The starting design was a 117-residue nanobody directed against an N-acetylmuramoyl-L-alanine amidase from Clostridia. All structures and outcomes here are computed predictions, untested by experiment.

Target sequence: MKRLYPRYIVIHHTAGFDVSALTINRYHAERGFGITISSPRPLVAEYVRRGFKQVAGGVIVSIGYHYLIRADGTIEKGRPEFSQGAHCKAQNMNFRSIGVALTGNFDSRDNPRGAKGHMVPTSEQMAALRELVFYLMEVYQISSDQVIGHKSVKNAATSCPGNRFEFKV

Starting nanobody: QLQLVESGGGLVQAGGSMRLSCAASGFYFVLYYGWHRQAPGKQRELVAKIYARSTDYDDSVKGRFTISRDNTKNTVYLQMNSLKVEDTAVYYCAALVRKNGGTYEYWGQGTQVTVSS

Predicted starting complex, target first:
């Protein structure tokens, strides 16, 4: 399944602990986000080596974000960029955007004491986010006003990426 | 964890063309790719680098070499045209990733390019 040309970068928090893209992939598989990637063969082989579920002629990729930024600033690849996301239904964003998620739970109401993950983005995460966003803006010719948090997407009805998250291009 | 494997080197006559490839394996997003070269008795030098769509070249190869990347294949290329004997070197692929709280530079093992007159 392919996405339309991305016009936006949509930023998320995972609302949870600092875990790998493979772990998020397991969570999102339980939510029915899986797609089968059958080509190119080197990409399929790489996902299989990473521990994604192999099927006849392909691999199932369930993580809805295209990129995951770990607490230490590591940028992990998620869903293939050419694929539609599973991170924001509102305004057709799954087809029109690149989804970038930071591990953590940055919502003060949902995570007031840190029981659901680190409460504030780390400095490493914010540096990595800036580098990745500038990269994607250049690749896709995305302007600064099209880099938005999930809650800022019209009719998204979410607090993601949380009120403790602040980012300007 | 991140491995870089160069290919495409070999023997070519002056004036000829050659394409080098470097495949990166692993989960990590690569910010920059670069090609470096080291001729016998010389220091390793940057030949070309790429960040997104932005490219930069050593003056000695401008107009003759082209760097490109394919993020779907996690691969960087160096197209070398109008080759000269002085282009003879071991060519190394480099990749810059953000991981483990810092920025890491990974290197391939190198591929020999020999340009004969």
């Amino acid at each position: 399944m392919k996405r339309l040309y991305p016009r936006y970068i949509v930023i998320h928090h995972t609302a949870g602990f600092d875990v790998s893209a493979l772990t998020i992939n397991r969570y999102h598989a339980e939510r029915g986000f899986g797609i089968t990637i059958s080509s190119p063969r080197p990409l399929v082989a790489e996902y299989v080596r990473r521990g994604f579920k192999q099927v006849a002629g392909g691999v199932i990729v369930s993580i809805g974000y295209h990129y995951l930024i770990r607490a230490d600033g590591t940028i992990e690849k998620g869903r293939p960029e050419f694929s539609q996301g599973a991170h924001c239904k509102a305004q057709n964003m799954n087809f029109r955007s690149i989804g970038v998620a930071l591990t953590g739970n940055f919502d003060s109401r949902d995570n007031p004491r840190g029981a659901k993950g680190h409460m504030v983005p780390t400095s490493e995460q914010m540096a990595a986010l800036r580098e990745l966003v500038f990269y994607l803006m250049e690749v896709y010719q995305i302007s600064s006003d099209q880099v938005i948090g999930h809650k800022s997407v019209k009719n998204a009805a979410t607090s993601c990426p949380g009120n403790r998250f602040e980012f300007k291009v | 964890q991140l491995q870089l494997v160069e290919s495409g080197g070999g023997l070519v006559q002056a004036g000829g063309s050659m394409r080098l490839s470097c495949a990166a394996s692993g989960f990590y997003f690569v910010l920059y790719y670069g090609w470096h070269r080291q001729a016998p008795g010389k220091q390793r030098e940057l030949v070309a680098k790429i960040y997104a769509r932005s490219t930069d070249y050593d003056d000695s190869v401008k107009g003759r070499f082209t760097i490109s990347r394919d993020n779907t294949k996690n691969t960087v290329y160096l197209q070398m045209n109008s080759l000269k004997v002085e282009d003879t070197a071991v060519y190394y692929c480099a990749a810059l990733v953000r991981k483990n709280g810092g920025t890491y530079e990974y290197w391939g093992q190198g591929t020999q390019v020999t340009v004969s007159s």

Numbering runs sequentially along each chain and follows no antibody scheme. The nanobody sat across a target strand and a neighbouring helix. In CDR1, Phe27 and Phe29 made backbone hydrogen bonds with the strand's Lys77 and Ile75, and the Phe29 ring lay among target Tyr67, Ile75, Leu132 and Tyr135. CDR2 covered the helix around target Tyr135 and Glu138, while Arg98 in CDR3 formed a salt bridge with target Glu131.

## Mutant 1: G26R+A52I+R53L

Predicted engagement of the target waned sharply with G26R+A52I+R53L. In the parent sequence, the Gly26 backbone bonded to target Glu46, Ala52 rested against target Tyr135 and Glu138, and Arg53 lay on target Val139. The mutant could not be placed reliably, and no single replacement could be blamed.

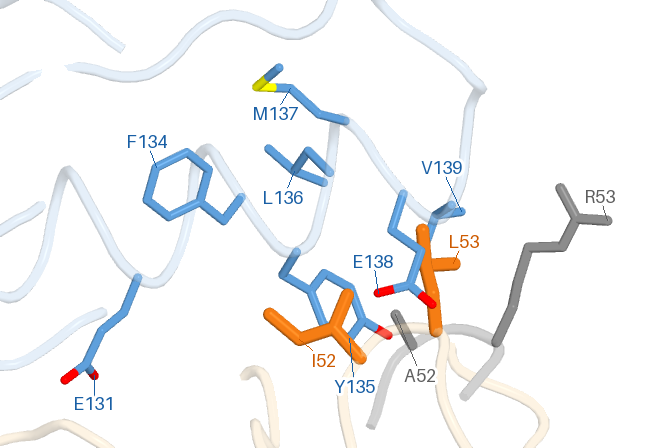
A52I and R53L laid onto the earlier pose near target Tyr135, Glu138 and Val139, with old side chains gray, new ones orange and target residues blue. Only one of the repeated predictions is pictured each time, with dashes for its possible hydrogen bonds; the description keeps to bonds found in a majority of the models.

## Mutant 2: Y51V+A52V

Modeling suggested that, upon Y51V+A52V, the binder lost much of its affinity. Its Tyr51 had leaned on target Tyr135 and hydrogen-bonded to the helix backbone, with Ala52 alongside. No dependable pose remained, perhaps because valine was too short at one position and too bulky at the other.

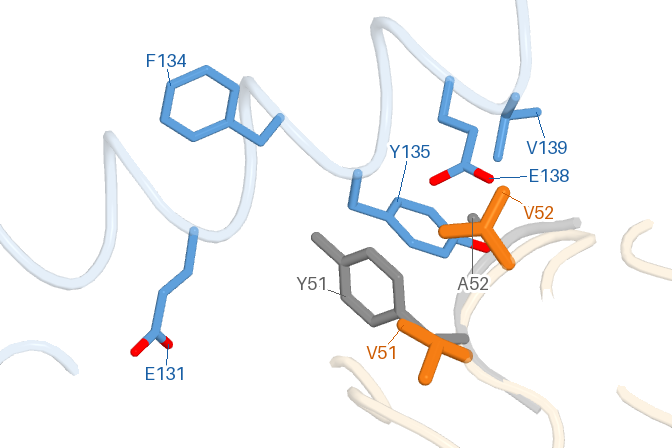
Y51V and A52V beside target Glu131, Tyr135 and Glu138.

## Mutant 3: F27H

When F27H was introduced into the parent sequence, predicted binding improved. His27 kept the backbone bond to target Lys77 and the contact with target Arg50, and also reached target Glu76. A smaller, polar ring probably suited these charged surroundings. F27H was carried forward.

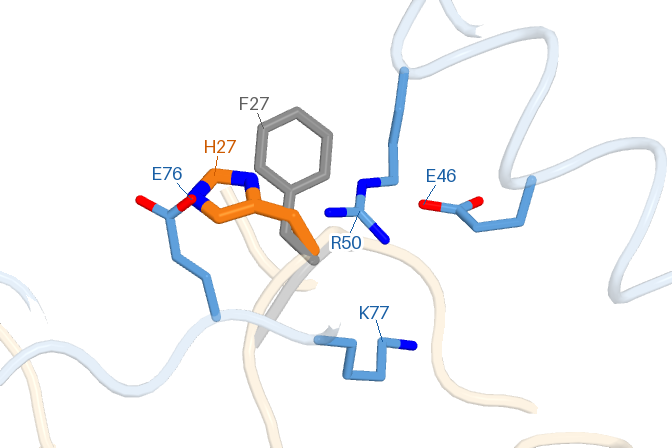
F27H among target Glu46, Arg50, Glu76 and Lys77.

## Mutant 4: S54R+R98E+G101F

The S54R+R98E+G101F mutant looked, in prediction, like a far worse binder than the parent sequence. Binder Ser54, Arg98 and Gly101 had held target Glu138, Glu131 and Asp72, respectively, and now no trustworthy pose emerged. Charge reversal opposite Glu131 was a plausible cause, as was losing a flexible glycine, but neither was isolated.

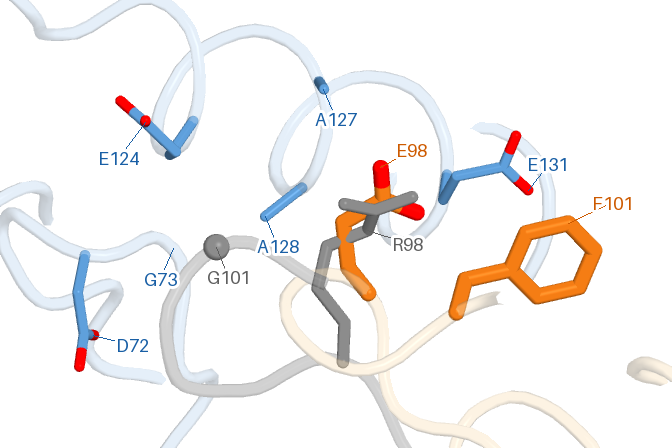
R98E and G101F near target Asp72, Ala128 and Glu131.

## Mutant 5: H27F+A52V

As for H27F+A52V, it was predicted to bind far more loosely, with no reliable pose. Removing His27, which touched target Glu76, left the starting design plus A52V. Since that design had docked, valine was implicated: its branched side chain probably crowded the spot where Ala52 met target Tyr135 and Glu138.

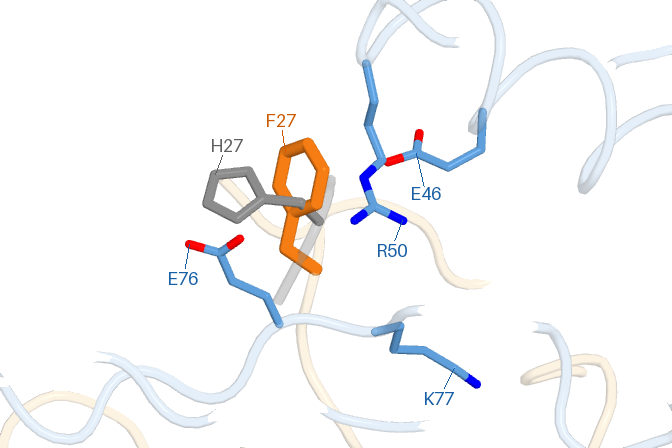
H27F beside target Arg50, Glu76 and Lys77.

## Mutant 6: H27N+A52Y+S54R

H27N+A52Y+S54R amounted to a downgrade in predicted binding. Asn27 lost the contact with target Glu76, Tyr52 reached target Val139 as binder Arg53 let go of it, and Arg54 made a salt bridge with target Glu138. The pose survived a tyrosine at 52, hinting that branching near the backbone was more disruptive there than size.

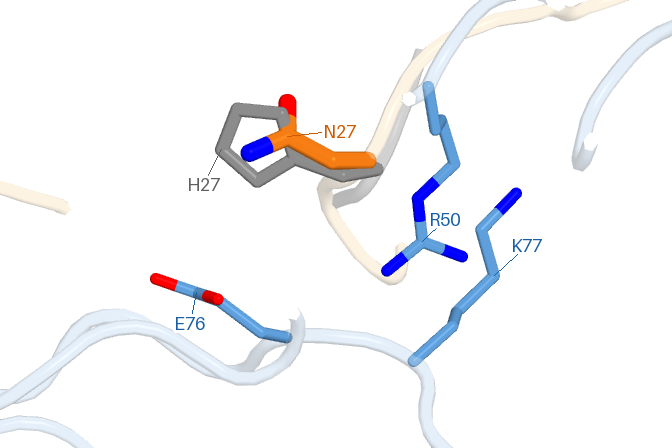
H27N beside target Arg50, Glu76 and Lys77.

## Mutant 7: R98Y

Predicted engagement persisted essentially unchanged with R98Y. Tyr98 gave up the salt bridge but lay against target Ile75, Ala128 and Glu131, so packing apparently made up for charge. The parent sequence kept Arg98.

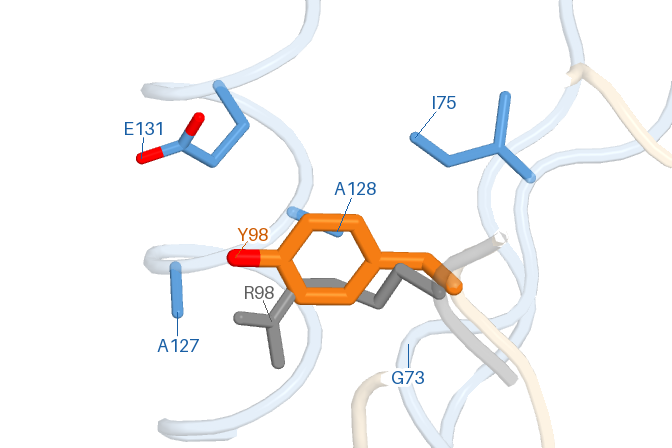
R98Y against target Ile75, Ala128 and Glu131.

## Mutant 8: Y51V

Modeling suggested that Y51V cost the binder affinity. Tyr51 had touched target Tyr135 and Glu138 and bonded to the Tyr135 backbone, whereas Val51 only grazed Glu138. The position seemed to need a ring's reach.

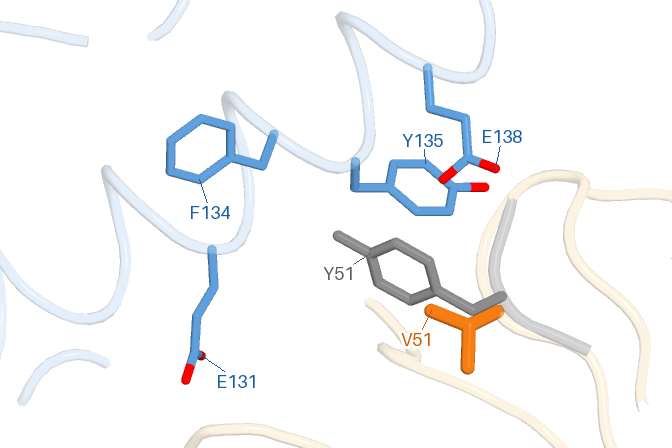
Y51V facing target Phe134, Tyr135 and Glu138.

## Mutant 9: Y51F+L96R

With Y51F+L96R in the parent sequence, predicted binding improved. Phe51 lost the hydroxyl's hydrogen bond but settled against target Glu131 and Tyr135. Binder Tyr32 gained a bond to that glutamate, while Arg98 stopped packing against it. Neither leucine nor arginine at 96 touched the target steadily, though an indirect contribution remained possible. Both replacements were kept.

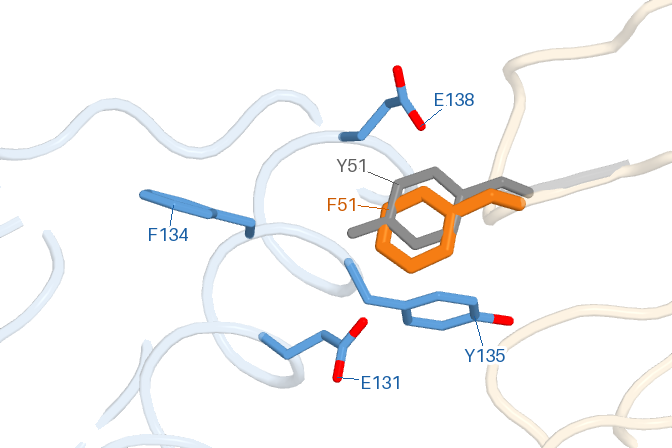
Y51F facing target Glu131, Phe134 and Tyr135.

## Mutant 10: L31I+S54R+K99S

The L31I+S54R+K99S mutant looked like a worse binder than the parent sequence in the model. Leu31 had touched target Ile75 and Glu131, but Ile31 reached only the glutamate. Binder Tyr32, Arg69 and Asn74 also lost hydrogen bonds. Arg54 formed a salt bridge with target Glu138, and Ser99 merely brushed target Thr74, where lysine had rested.

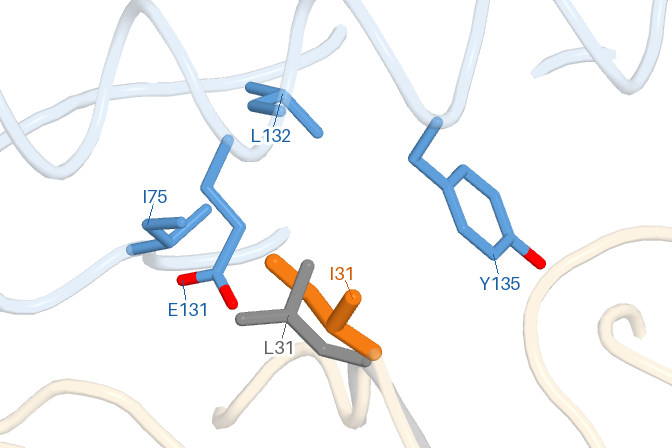
L31I near target Ile75, Glu131 and Leu132.

## Mutant 11: S54R+K99S+T103Y

As for S54R+K99S+T103Y, this mutant was predicted to bind more tightly. Arg54 exchanged serine's hydrogen bond to target Glu138 for a salt bridge and lay along target Phe134. Tyr103 touched and hydrogen-bonded to target Glu131, whereas threonine had made no lasting contact. Ser99 again contributed little contact.

All three were carried forward. Since the previous mutant shared S54R+K99S, the difference lay in keeping Leu31, adding Tyr103, or both.

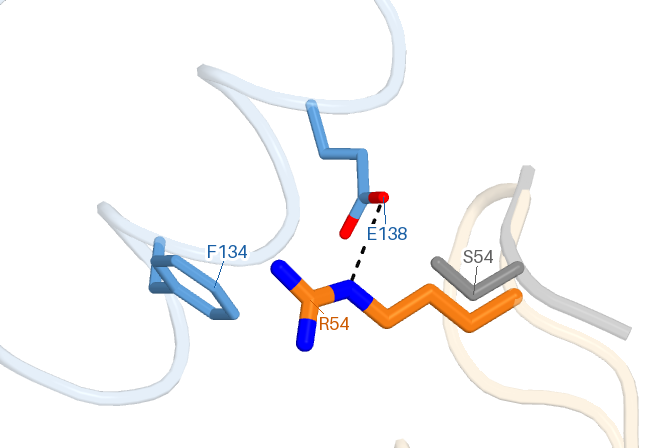
S54R beside target Phe134 and Glu138.

## Mutant 12: R53G

R53G was a large downgrade to predicted binding. Arg53 had rested on target Val139 and bonded to its backbone. Gly53 did neither, and binder Phe51 slipped off target Glu131. The arginine probably anchored CDR2 at the helix end, and glycine may also have loosened the loop.

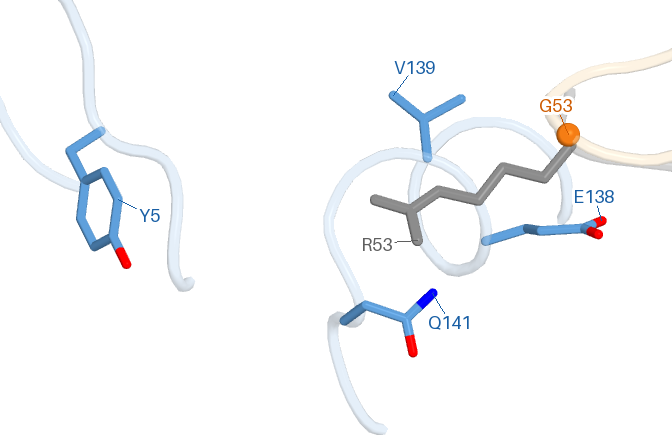
R53G near target Glu138, Val139 and Gln141.

## Mutant 13: H27Y+A52I+N100L

Computed engagement fell steeply with H27Y+A52I+N100L. Binder His27, Ala52 and Asn100 had met target Glu76, Tyr135 and Asp72, respectively, and the mutant found no convincing pose. This fitted an intolerance of branching at 52, though the other replacements could have contributed.

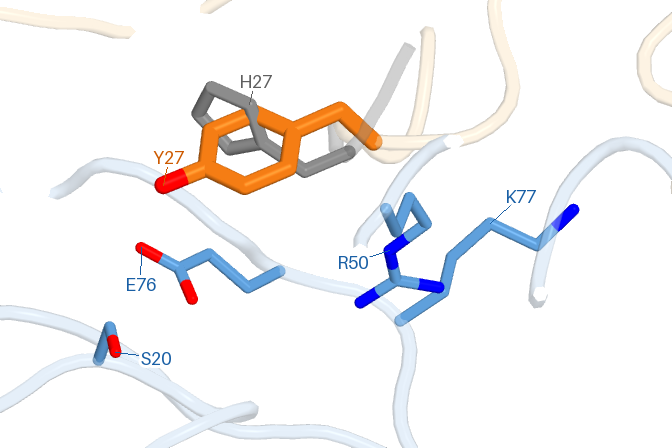
H27Y near target Arg50, Glu76 and Lys77.

## Mutant 14: H27R

Modeling suggested that the binder retained its affinity upon H27R. Arg27 kept the backbone bond to target Lys77 and formed a salt bridge with target Glu76, but came close to target Arg70. Attraction and repulsion may have cancelled. His27 stayed.

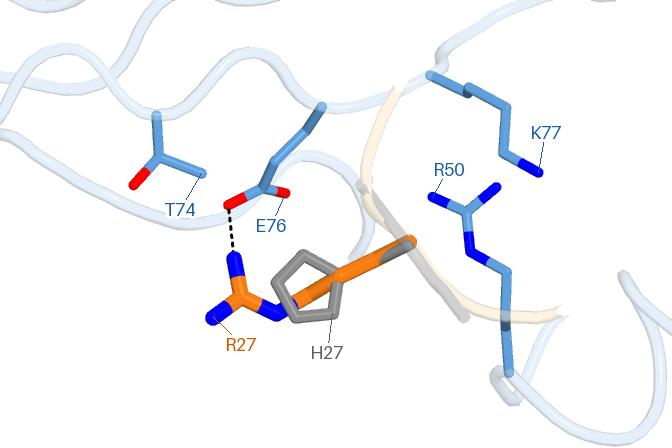
H27R among target Arg50, Thr74, Glu76 and Lys77.

## Mutant 15: H27F+F51Y+R54S

When H27F+F51Y+R54S entered the parent sequence, predicted binding weakened greatly. Phe27 still touched target Glu76, but Tyr51 and Ser54 both left target Phe134, and the salt bridge to target Glu138 gave way to hydrogen bonds. Binder Tyr32 and Arg53 also lost their bonds to the helix, suggesting a cumulative loss of grip.

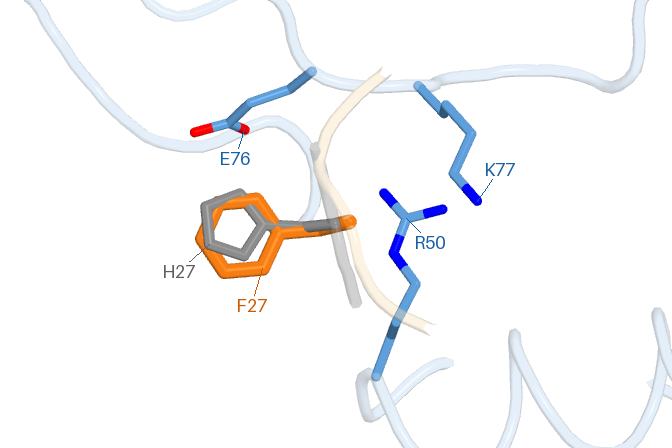
H27F facing target Arg50, Glu76 and Lys77.

## Mutant 16: H27F

The modelled H27F mutant looked like a much worse binder than the parent sequence. Phe27 left target Glu76 and Lys77 and only skimmed target Arg49, while binder Gly26 and Phe29 lost backbone bonds to the strand. Phenylalanine had preserved the pairing in other backgrounds, so histidine seemed to steady it without being strictly required.

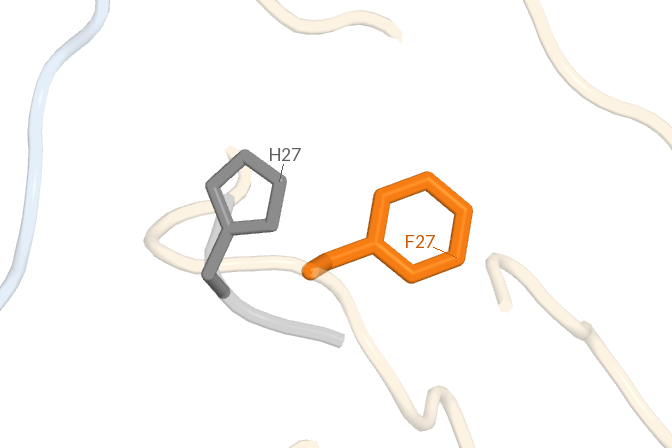
H27F with the old binder laid onto the new pose and no target residue close enough to draw.

## Mutant 17: F51Y+R98K+N100S

For F51Y+R98K+N100S, the prediction was much looser binding. Tyr51 lost contact with target Glu131, Lys98 made no salt bridge to it, and binder Tyr32 no longer bonded to it. Ser100 still bonded to target Asp72. The depleted contacts around Glu131 were a likely cause, though no single replacement could be held responsible.

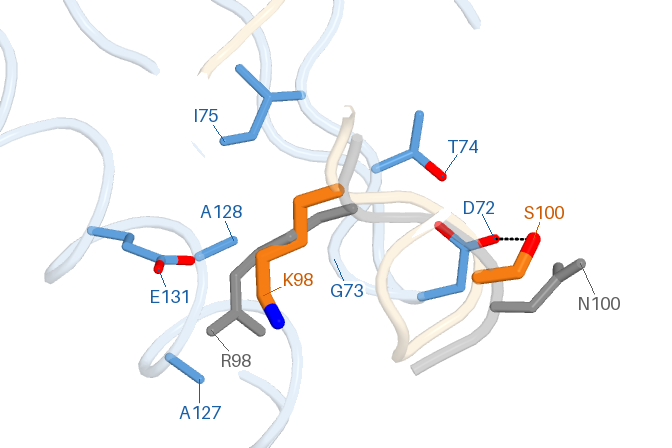
R98K and N100S near target Asp72, Ile75 and Glu131.

## Mutant 18: L31I+F51Y+R54S

L31I+F51Y+R54S was a major downgrade to expected binding. Ile31 lost target Ile75, Tyr51 kept only target Tyr135, and Ser54 gave up target Phe134 and the salt bridge to Glu138. As in both other mutants restoring Tyr51, binder Tyr32 lost its bond to target Glu131, hinting that the extra hydroxyl disturbed that arrangement.

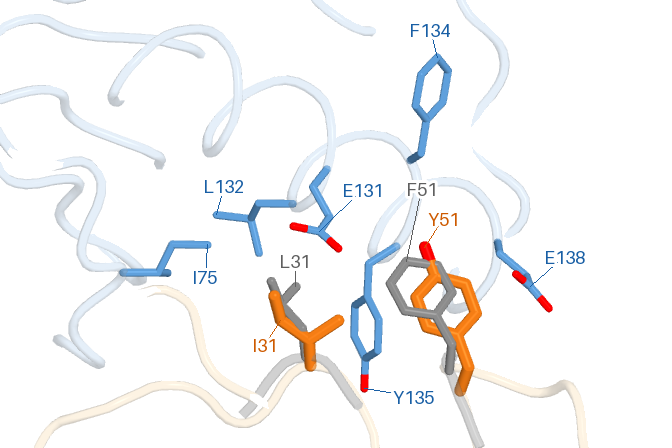
F51Y and L31I near target Ile75, Glu131, Phe134 and Tyr135.

## The best design and what the target wants

Mutant 11 was the best design, predicted to bind far better than the start, with a confidently modelled interface. It carried F27H+Y51F+S54R+L96R+K99S+T103Y.

Final sequence: QLQLVESGGGLVQAGGSMRLSCAASGHYFVLYYGWHRQAPGKQRELVAKIFARRTDYDDSVKGRFTISRDNTKNTVYLQMNSLKVEDTAVYYCAARVRSNGGYYEYWGQGTQVTVSS

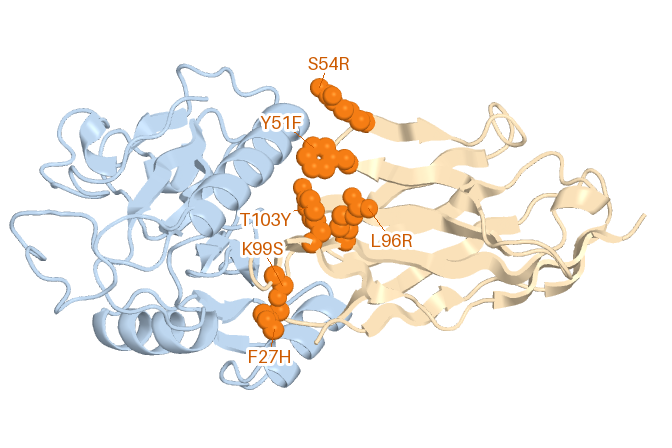
The final complex, with the target pale blue, the binder pale orange and side chains differing from the start as orange spheres.

Along the target strand, the predictions favored backbone pairing by binder positions 27 and 29. Position 27 did best as histidine or arginine beside target Glu76. Phe29, never varied, sat in the hydrophobic patch, with Leu31 also reaching target Ile75.

On the helix, they favored Phe51 and a small Ala52 against target Tyr135, and Arg53 at target Val139. The best design also paired Arg54 with target Glu138 and surrounded target Glu131 with Tyr32, Arg98 and Tyr103, although tyrosine had served equally at 98 in an earlier parent sequence. The replacements at 54, 96, 99 and 103 were never tested alone.

The predictions argued against phenylalanine at 27, valine at 51 or 52, and glycine at 53. Less certainly, since they came only in combinations, isoleucine at 31 or 52, a return to tyrosine at 51, and an acidic residue at 98 were also disfavored.